# Designing an antibody Fv against Hyphomicrobiales acylphosphatase

Target acylphosphatase: MIANVIRHVVFRGRVQGVGFRDFVLEEAAQQGLEGWVRNRADRVSVEAVFSGPGDVVATVIEVCRMGPPAARVDALDQRDGTTQELALGQPGSFVRVPTL

Starting Fv, numbered sequentially along each chain: VH: DVQLQESGPSLVKPSQTLSLTCSVTGDSVKRYAWSWIRKFPGNRLEYMGYVSNSGSTAYNPSLKSRISITRDTSKNQYYLDLNSVTTEDTATYYCANKLGSYWGQGTLVTVSA VL: DIVLTQSPATLSVTPGNSVSLSCRASQSVGIALHWYQQKSHESPRLLIKYVAMRASGIPSRFSGSGSGTDFTLSINSVETEDFGMYFCQQAYGEHLTFGGGTKLEIK

In silico complex, binder last:
């Protein structure tokens, strides 16, 4: 059994206005992950926090790097997330949170 | 425990609209993306399209002019409408979630005069 | 459309032997490649998601590998309940597609 992790990820590129947040939300929810996704105010970034089994989280992040066909992920920054960051969402679910 | 069940006619005449219902139990239809897939004689599977958890749709381009996938969140159901059918639309029709972890039993629809 | 070509079309095997089934994509699908089993008179069953991740309840004799355009489903020590159709499916494109299938049958 692989331990649960919290990962903080910023997807950069053509990732706003192309269905990217819906794509991230759908992929994470289908895998039973907890966390959240939001647009950043910079118009070129989408920020997400994923929590769940480490192998599942890693797989979902890689799927999201590919993104939907209309998107283009030029860069991806990731690090371990915190419980405070995770708490911006809803326990037990993967949700959209407001743009920041 | 998520369960899916197709319902609708088993026989449709050419030029009519094929309408099917998928009833979802065990979770909300709003939570996931939901698909229609069909299997032709000869074991060929065709992905027809899906309705996403946000309510938007994506359709097989070969069907785009005649397919509609909709949902009714109050009944916890989603639907397939396929217009202007021909005998080439004879197939077993499946509802499934987009990931493919839950499937209905399938329903054979025959298109004949 | 992203075309998935499965080979061979039919694979005959004696139970206890191991087999590999091929799926080739017309363009890269990253890791968005899934494998399904369908036995006669049954609905498809998800075996492997995202190239290599076994679905819940799938025996460890099933494994997946590959990347980019070339993917393989391996069945180690085939059992009699494994005979049937096997399909790959890509989930990268806006329009999802299936391969043509490989029939696994008893030799």
């Amino acid at each position: 059994m692989i331990a649960n992790v919290i990962r903080h990820v910023v997807f950069r590129g053509r990732v706003q206005g192309v269905g990217f947040r819906d794509f991230v939300l759908e992929e994470a929810a289908q895998q039973g992950l907890e966390g959240w996704v939001r647009n950043r105010a910079d118009r070129v970034s989408v920020e997400a926090v994923f929590s769940g089994p480490g192998d599942v989280v890693a797989t979902v992040i890689e799927v999201c790097r590919m993104g939907p066909p209309a998107a283009r992920v030029d860069a991806l920054d990731q690090r371990d997330g915190t419980t405070q960051e995770l708490a911006l969402g809803q326990p037990g679910s993967f949700v959209r949170v407001p743009t920041l | 425990d998520v369960q899916l069940q197709e319902s609708g006619p088993s026989l449709v005449k050419p030029s009519q609209t094929l309408s099917l219902t998928c009833s979802v139990t065990g979770d909300s239809v709003k939570r996931y993306a939901w698909s229609w897939i069909r299997k032709f004689p000869g074991n060929r599977l065709e992905y027809m399209g899906y309705v996403s958890n946000s309510g938007s749709t994506a359709y097989n381009p070969s069907l785009k002019s005649r397919i509609s996938i909709t949902r009714d969140t109050s009944k916890n159901q989603y639907y397939l409408d396929l217009n202007s059918v021909t005998t080439e639309d004879t197939a077993t029709y499946y509802c499934a979630n987009k990931l493919g972890s839950y499937w209905g039993q399938g329903t054979l629809v025959t298109v004949s005069a | 459309d992203i075309v998935l070509t499965q080979s061979p079309a039919t694979l005959s095997v004696t139970p206890g032997n191991s087999v590999s089934l091929s799926c080739r994509a017309s363009q890269s699908v990253g890791i968005a490649l899934h494998w399904y089993q369908q036995k006669s008179h049954e609905s498809p069953r998800l075996l492997i998601k995202y190239v290599a991740m076994r679905a819940s309840g799938i025996p460890s004799r099933f494994s997946g590998s590959g990347s980019g355009t070339d993917f393989t489903l391996s069945i180690n020590s085939v059992e009699t309940e494994d005979f049937g159709m096997y399909f790959c499916q890509q989930a990268y494109g806006e329009h999802l597609t299936f391969g043509g299938g490989t029939k696994l049958e008893i030799k």

All structures and binding effects described here are computed predictions, not laboratory measurements.

## The antibody loops around target E26 and M66

Round 1: What happens when H:R31→K, H:Y32→Q and H:A33→L in the heavy chain are combined with L:E94→Q in the light chain?

Result: Predicted binding is improved, and this becomes the best design so far. H:A33 reaches only E26 (target residues carry no prefix), whereas leucine spans E26, A29 and Q30 along a helix. H:Q32 trades the tyrosine's packing against Q30 for a hydrogen bond to the A29 backbone. H:Y50 and H:S52 also settle against E26, the tyrosine with a hydrogen bond.

H:K31 only grazes the target, and L:Q94 gives up the glutamate's contact with P69. Better coverage of the helix plausibly explains the gain, but no single mutation can take the credit.

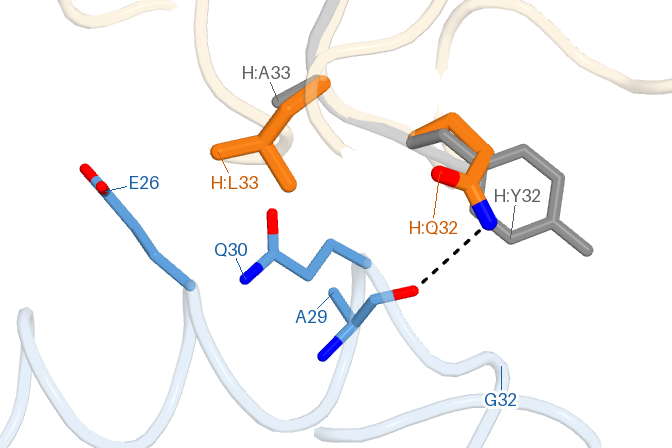
H:A33→L and H:Y32→Q near E26, A29 and Q30, with old side chains in gray, new ones in orange and target residues in blue. In every panel, a dashed line is a polar contact in that particular model; the text counts only contacts that most of the models share.

Round 2: What does H:S52→E do?

Result: The predicted effect is strongly negative, so serine stays. It rests against E26, and a glutamate here would probably be repelled by that like charge. The variant has no reliable modelled pose to confirm this.

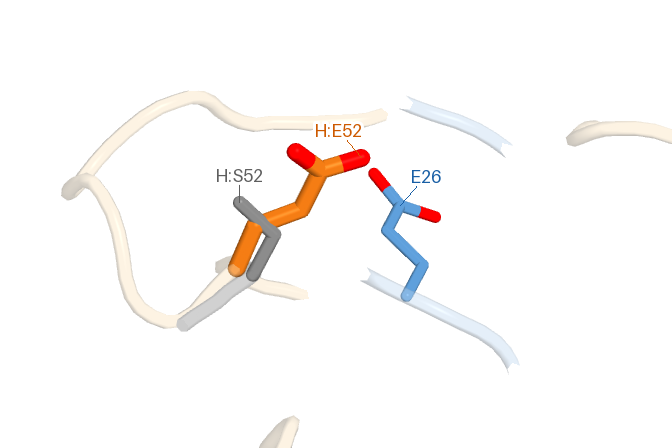
H:S52→E beside E26, overlaid on the earlier pose.

Round 3: How do H:Q32→K and L:G30→V fare together?

Result: Predicted binding is essentially unchanged, and neither is kept. Valine and L:A32 gain packing against M66, and the H:L99 backbone hydrogen-bonds to Q30. However, lysine loses the bond to A29, H:L33 leaves A29, and L:I31 leaves E62 and V63. Gains and losses appear to cancel.

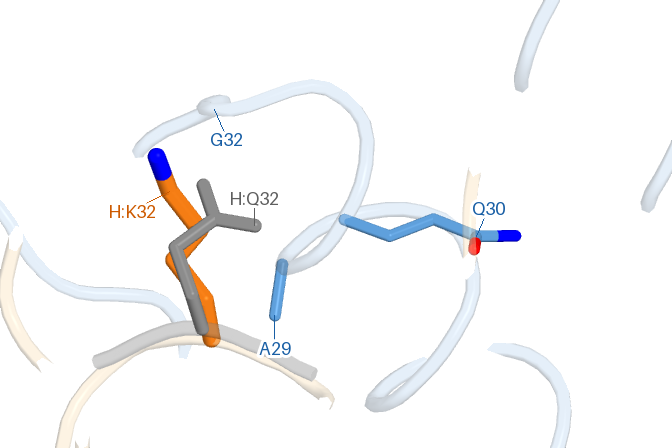
H:Q32→K with A29, Q30 and G32.

Round 4: What follows from L:Y92→E?

Result: This mutation is predicted to diminish binding and is dropped. Tyrosine lies against M66 and P69 and hydrogen-bonds to the G67 backbone, while glutamate merely brushes G67. A charged group seems a poor substitute for a ring on this largely nonpolar patch.

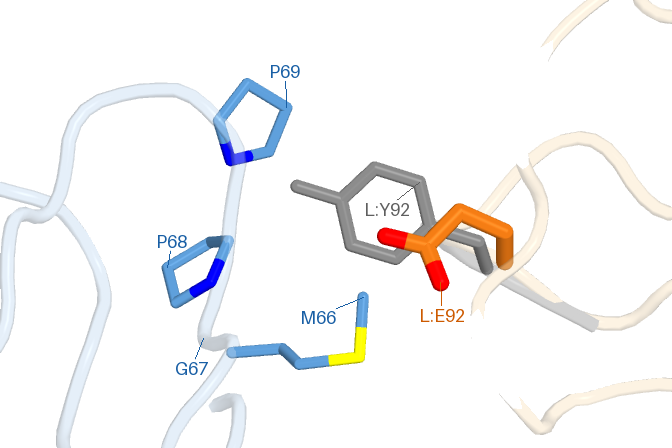
L:Y92→E with M66, G67, P68 and P69.

Round 5: What about H:N53→S?

Result: Predicted binding is reduced, so asparagine remains. It sits against A29, while the shorter serine only skims L25. H:Q32 also loses its bond to A29, and H:L33 its contacts with A29 and Q30, suggesting that H:N53 helps seat the neighbouring loop.

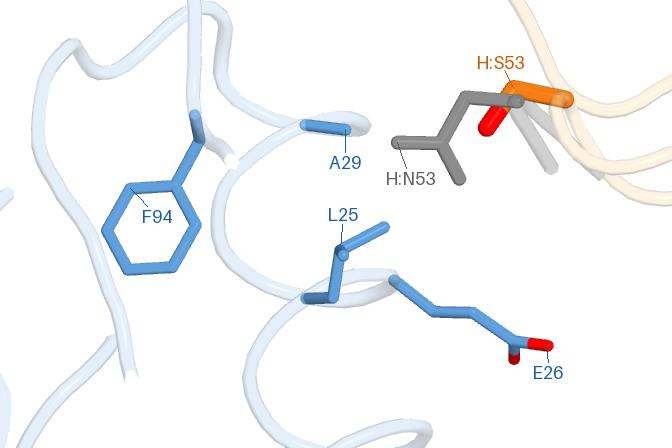
H:N53→S with L25, E26, A29 and F94.

Round 6: How does the design respond to H:L33→E plus H:Y50→R?

Result: The pair is predicted to diminish binding sharply and is discarded. It removes both the leucine covering E26, A29 and Q30 and the tyrosine bonded to E26. Arginine could in principle pair with E26, but glutamate would put a like charge nearby. Without a dependable pose, the cause stays uncertain.

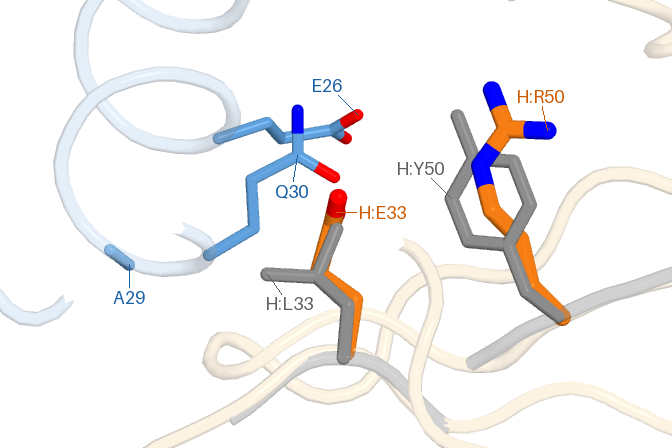
H:L33→E and H:Y50→R on the earlier pose, with E26, A29 and Q30.

## CDR-H3 and the light chain around target Q30 and Q31

Round 7: What comes of H:L99→G?

Result: The predicted effect is positive, and glycine joins the best design so far. Leucine hardly reaches Q30 and Q31, and glycine only grazes Q30. Elsewhere, H:N53 gains a hydrogen bond to the F94 backbone, H:K98 meets Q30 and L:Y92 meets F23, although the bonds from H:Q32 to A29 and L:Y50 to Q30 disappear. Removing an underused side chain may let the surrounding loops settle.

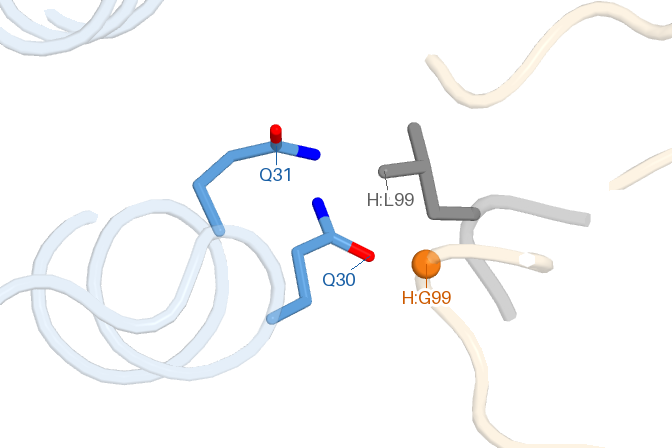
H:L99→G with Q30 and Q31.

Round 8: What if H:S52→N, L:I31→R, L:Y50→W and L:Q94→I arrive together?

Result: Predicted binding is greatly reduced, and none is carried forward. L:Y50 hydrogen-bonds to E27 and Q31 while lying against T59 and V63; tryptophan is larger and lacks its hydroxyl. Arginine brings length and charge where L:I31 fits against E62 and V63. Either could disrupt the fit, but the variant cannot be placed reliably, and the two mutations near E26 may also contribute.

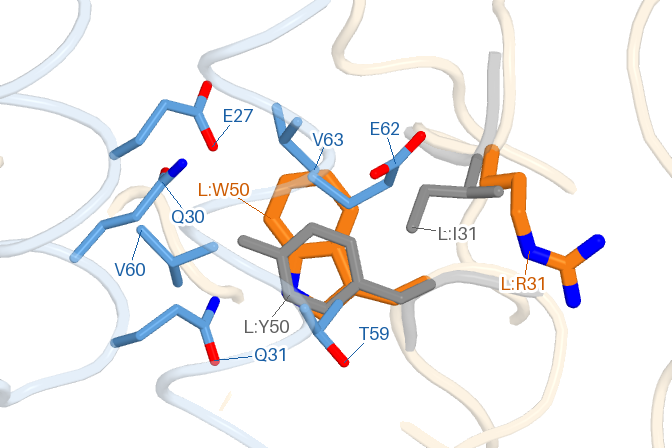
L:Y50→W and L:I31→R on the earlier pose, with E27, Q31, T59, E62 and V63.

## CDR-H2 and the light-chain loops along the target helices

Round 9: What do H:S52→N and H:S54→A do as a pair?

Result: The predicted effect is about neutral, so both serines stay. Asparagine keeps the contact with E26 and adds a hydrogen bond, while alanine loses faint contacts with L25 and R96. H:52 can apparently hold a somewhat larger neutral residue, which supports charge as the problem in round 2.

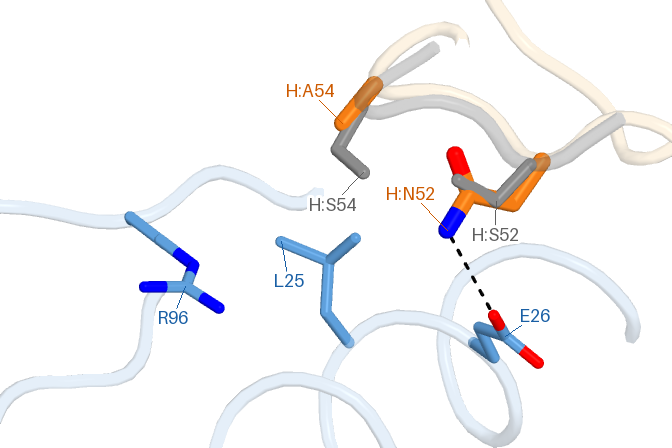
H:S52→N and H:S54→A with L25, E26 and R96.

Round 10: How does L:G30→F fare?

Result: Predicted binding stays about level, and glycine is retained. The ring lies against E62 and M66, where glycine scarcely reaches M66. In exchange, L:I31 loses E62 and L:Y92 loses packing against F23 and G67. As with valine, bulk here seems only to redistribute contacts.

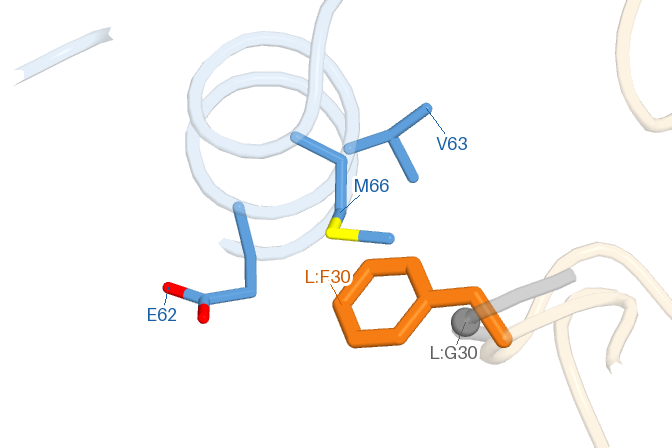
L:G30→F with E62, V63 and M66.

Round 11: What happens with H:N53→F and H:S54→M?

Result: Predicted binding is much reduced, and the pair is rejected. Phenylalanine covers L25, E26 and A29 but loses asparagine's bond to the F94 backbone, and methionine finds no lasting partner. H:L33 also loses packing against A29, as do H:Y50 and H:S52 against E26. The added bulk may lift these neighbours off the helix.

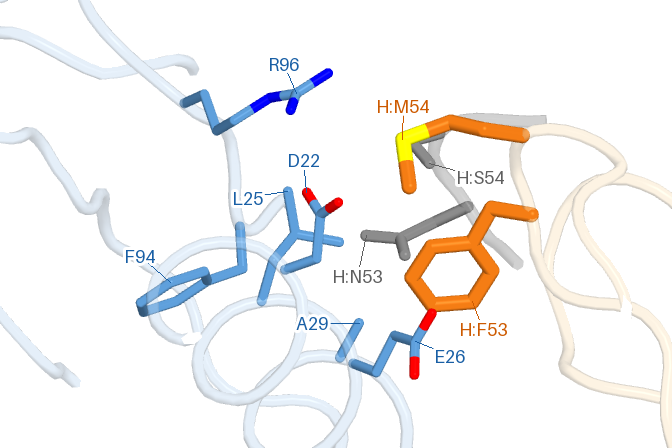
H:N53→F and H:S54→M with L25, E26, A29, F94 and R96.

Round 12: What about L:V29→I with L:Y50→E?

Result: The predicted effect is strongly negative, and neither is adopted. No trustworthy pose emerges. L:V29 only brushes M66, so the likelier cause is replacing L:Y50, which removes its packing and its bonds to E27 and Q31 while putting a negative charge near E27.

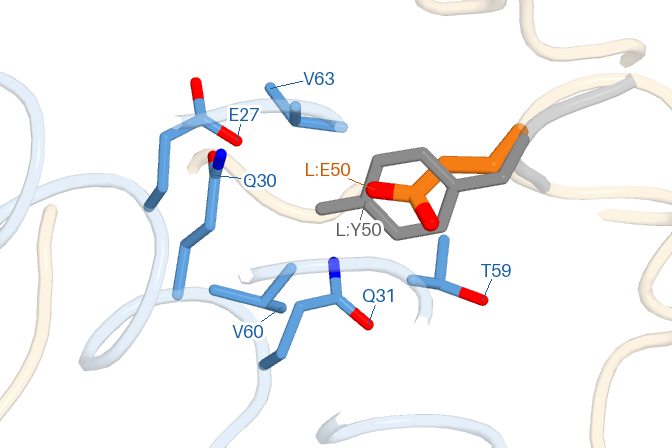
L:Y50→E on the earlier pose, with E27, Q31, T59 and V63.

## CDR-H1 and CDR-L3

Round 13: How do H:V29→I and L:L96→N affect the design?

Result: They are predicted to boost binding, and both enter the best design so far. Neither position makes steady contact with the target before or after, so contacts do not explain the gain. An indirect effect on loop shape is possible.

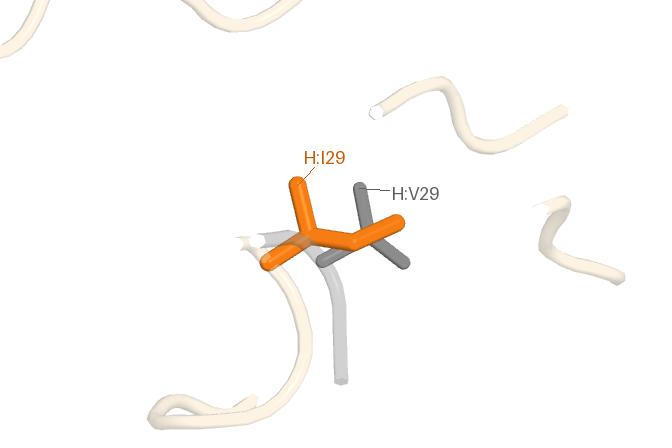
H:V29→I, with no target residue close enough to draw.

Round 14: What does L:Y92→M do?

Result: Predicted binding is reduced, so tyrosine stays. Methionine holds only M66, whereas tyrosine also covers F23, G67 and P69 and hydrogen-bonds to the G67 backbone. Taken with round 4, this suggests that the site rewards a broad ring with a polar tip over a flexible chain, charged or nonpolar.

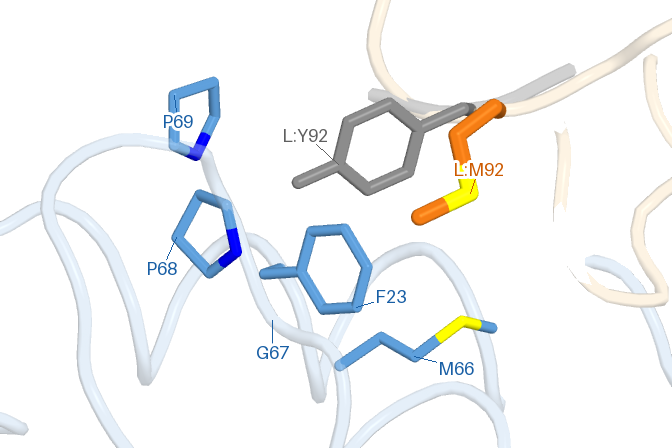
L:Y92→M with F23, M66, G67 and P69.

Round 15: What follows from H:K31→F?

Result: Predicted binding is about the same, and lysine is kept. It only grazes A29, G92 and S93, while phenylalanine rests against S93. That gain may be offset as H:N53 loses A29 and its bond to F94, and L:Y92 loses packing against G67.

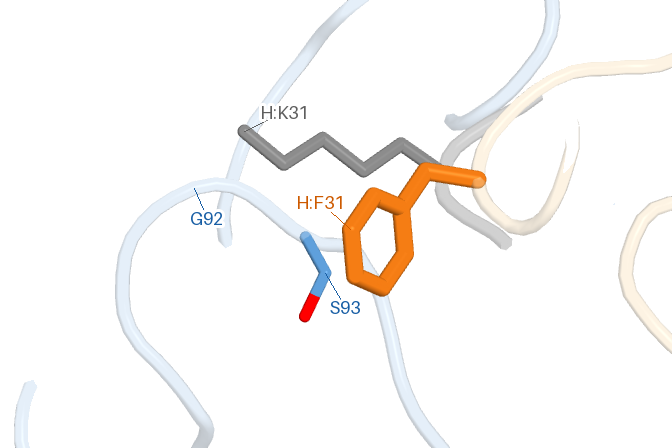
H:K31→F with G92 and S93.

Round 16: What happens with H:L33→A, which restores the starting residue?

Result: This mutation is predicted to diminish binding greatly, so leucine remains. Its contacts with E26, A29 and Q30 vanish, H:N53 loses A29 and F94, and even L:M53 loses D55. This isolates one mutation from round 1 and suggests that leucine's reach now supports the wider interface.

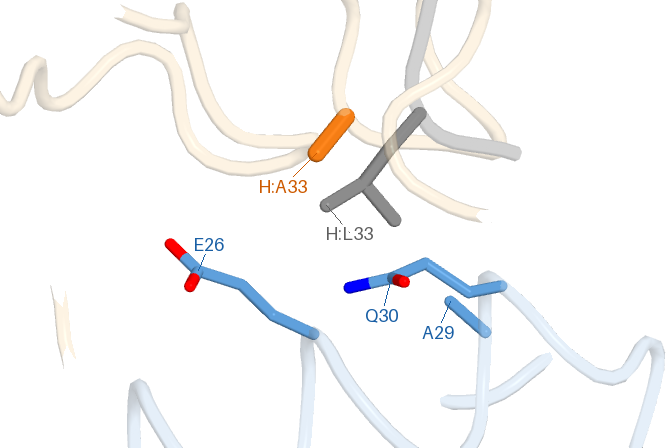
H:L33→A with E26, A29 and Q30.

## The whole interface

The best design overall comes from round 13, with predicted binding greatly improved over the start. It carries H:V29→I, H:R31→K, H:Y32→Q, H:A33→L, H:L99→G, L:E94→Q and L:L96→N.

Final Fv: VH: DVQLQESGPSLVKPSQTLSLTCSVTGDSIKKQLWSWIRKFPGNRLEYMGYVSNSGSTAYNPSLKSRISITRDTSKNQYYLDLNSVTTEDTATYYCANKGGSYWGQGTLVTVSA VL: DIVLTQSPATLSVTPGNSVSLSCRASQSVGIALHWYQQKSHESPRLLIKYVAMRASGIPSRFSGSGSGTDFTLSINSVETEDFGMYFCQQAYGQHNTFGGGTKLEIK

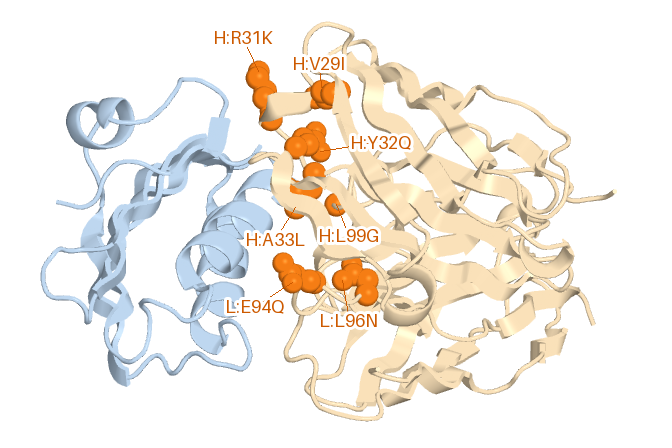
The final complex, with the target in pale blue, the binder in pale orange and side chains that differ from the start as orange spheres.

On the heavy chain, the predictions favor a nonpolar side chain with leucine's reach at H:33, spanning E26, A29 and Q30. Around it they favor neutral hydrogen-bonding residues: H:Y50 and serine or asparagine at H:52 beside E26, and H:N53 reaching the F94 backbone. Glycine is preferred to leucine at H:99, next to H:K98 on Q30.

On the light chain, they favor tyrosines that both pack and hydrogen-bond: L:Y50 among E27, Q31, T59 and V63, and L:Y92 across F23, M66, G67 and P69. L:I31 and L:M53 add packing, and L:K49 bonds to Q31.

The predictions argue against negative charge near E26, E27 or the M66 patch, shrinking H:L33 or H:N53, and enlarging H:53 and H:54 together. Extra bulk at L:30 or H:31 brings no predicted gain, apparently because new contacts at the rim come at the expense of existing ones.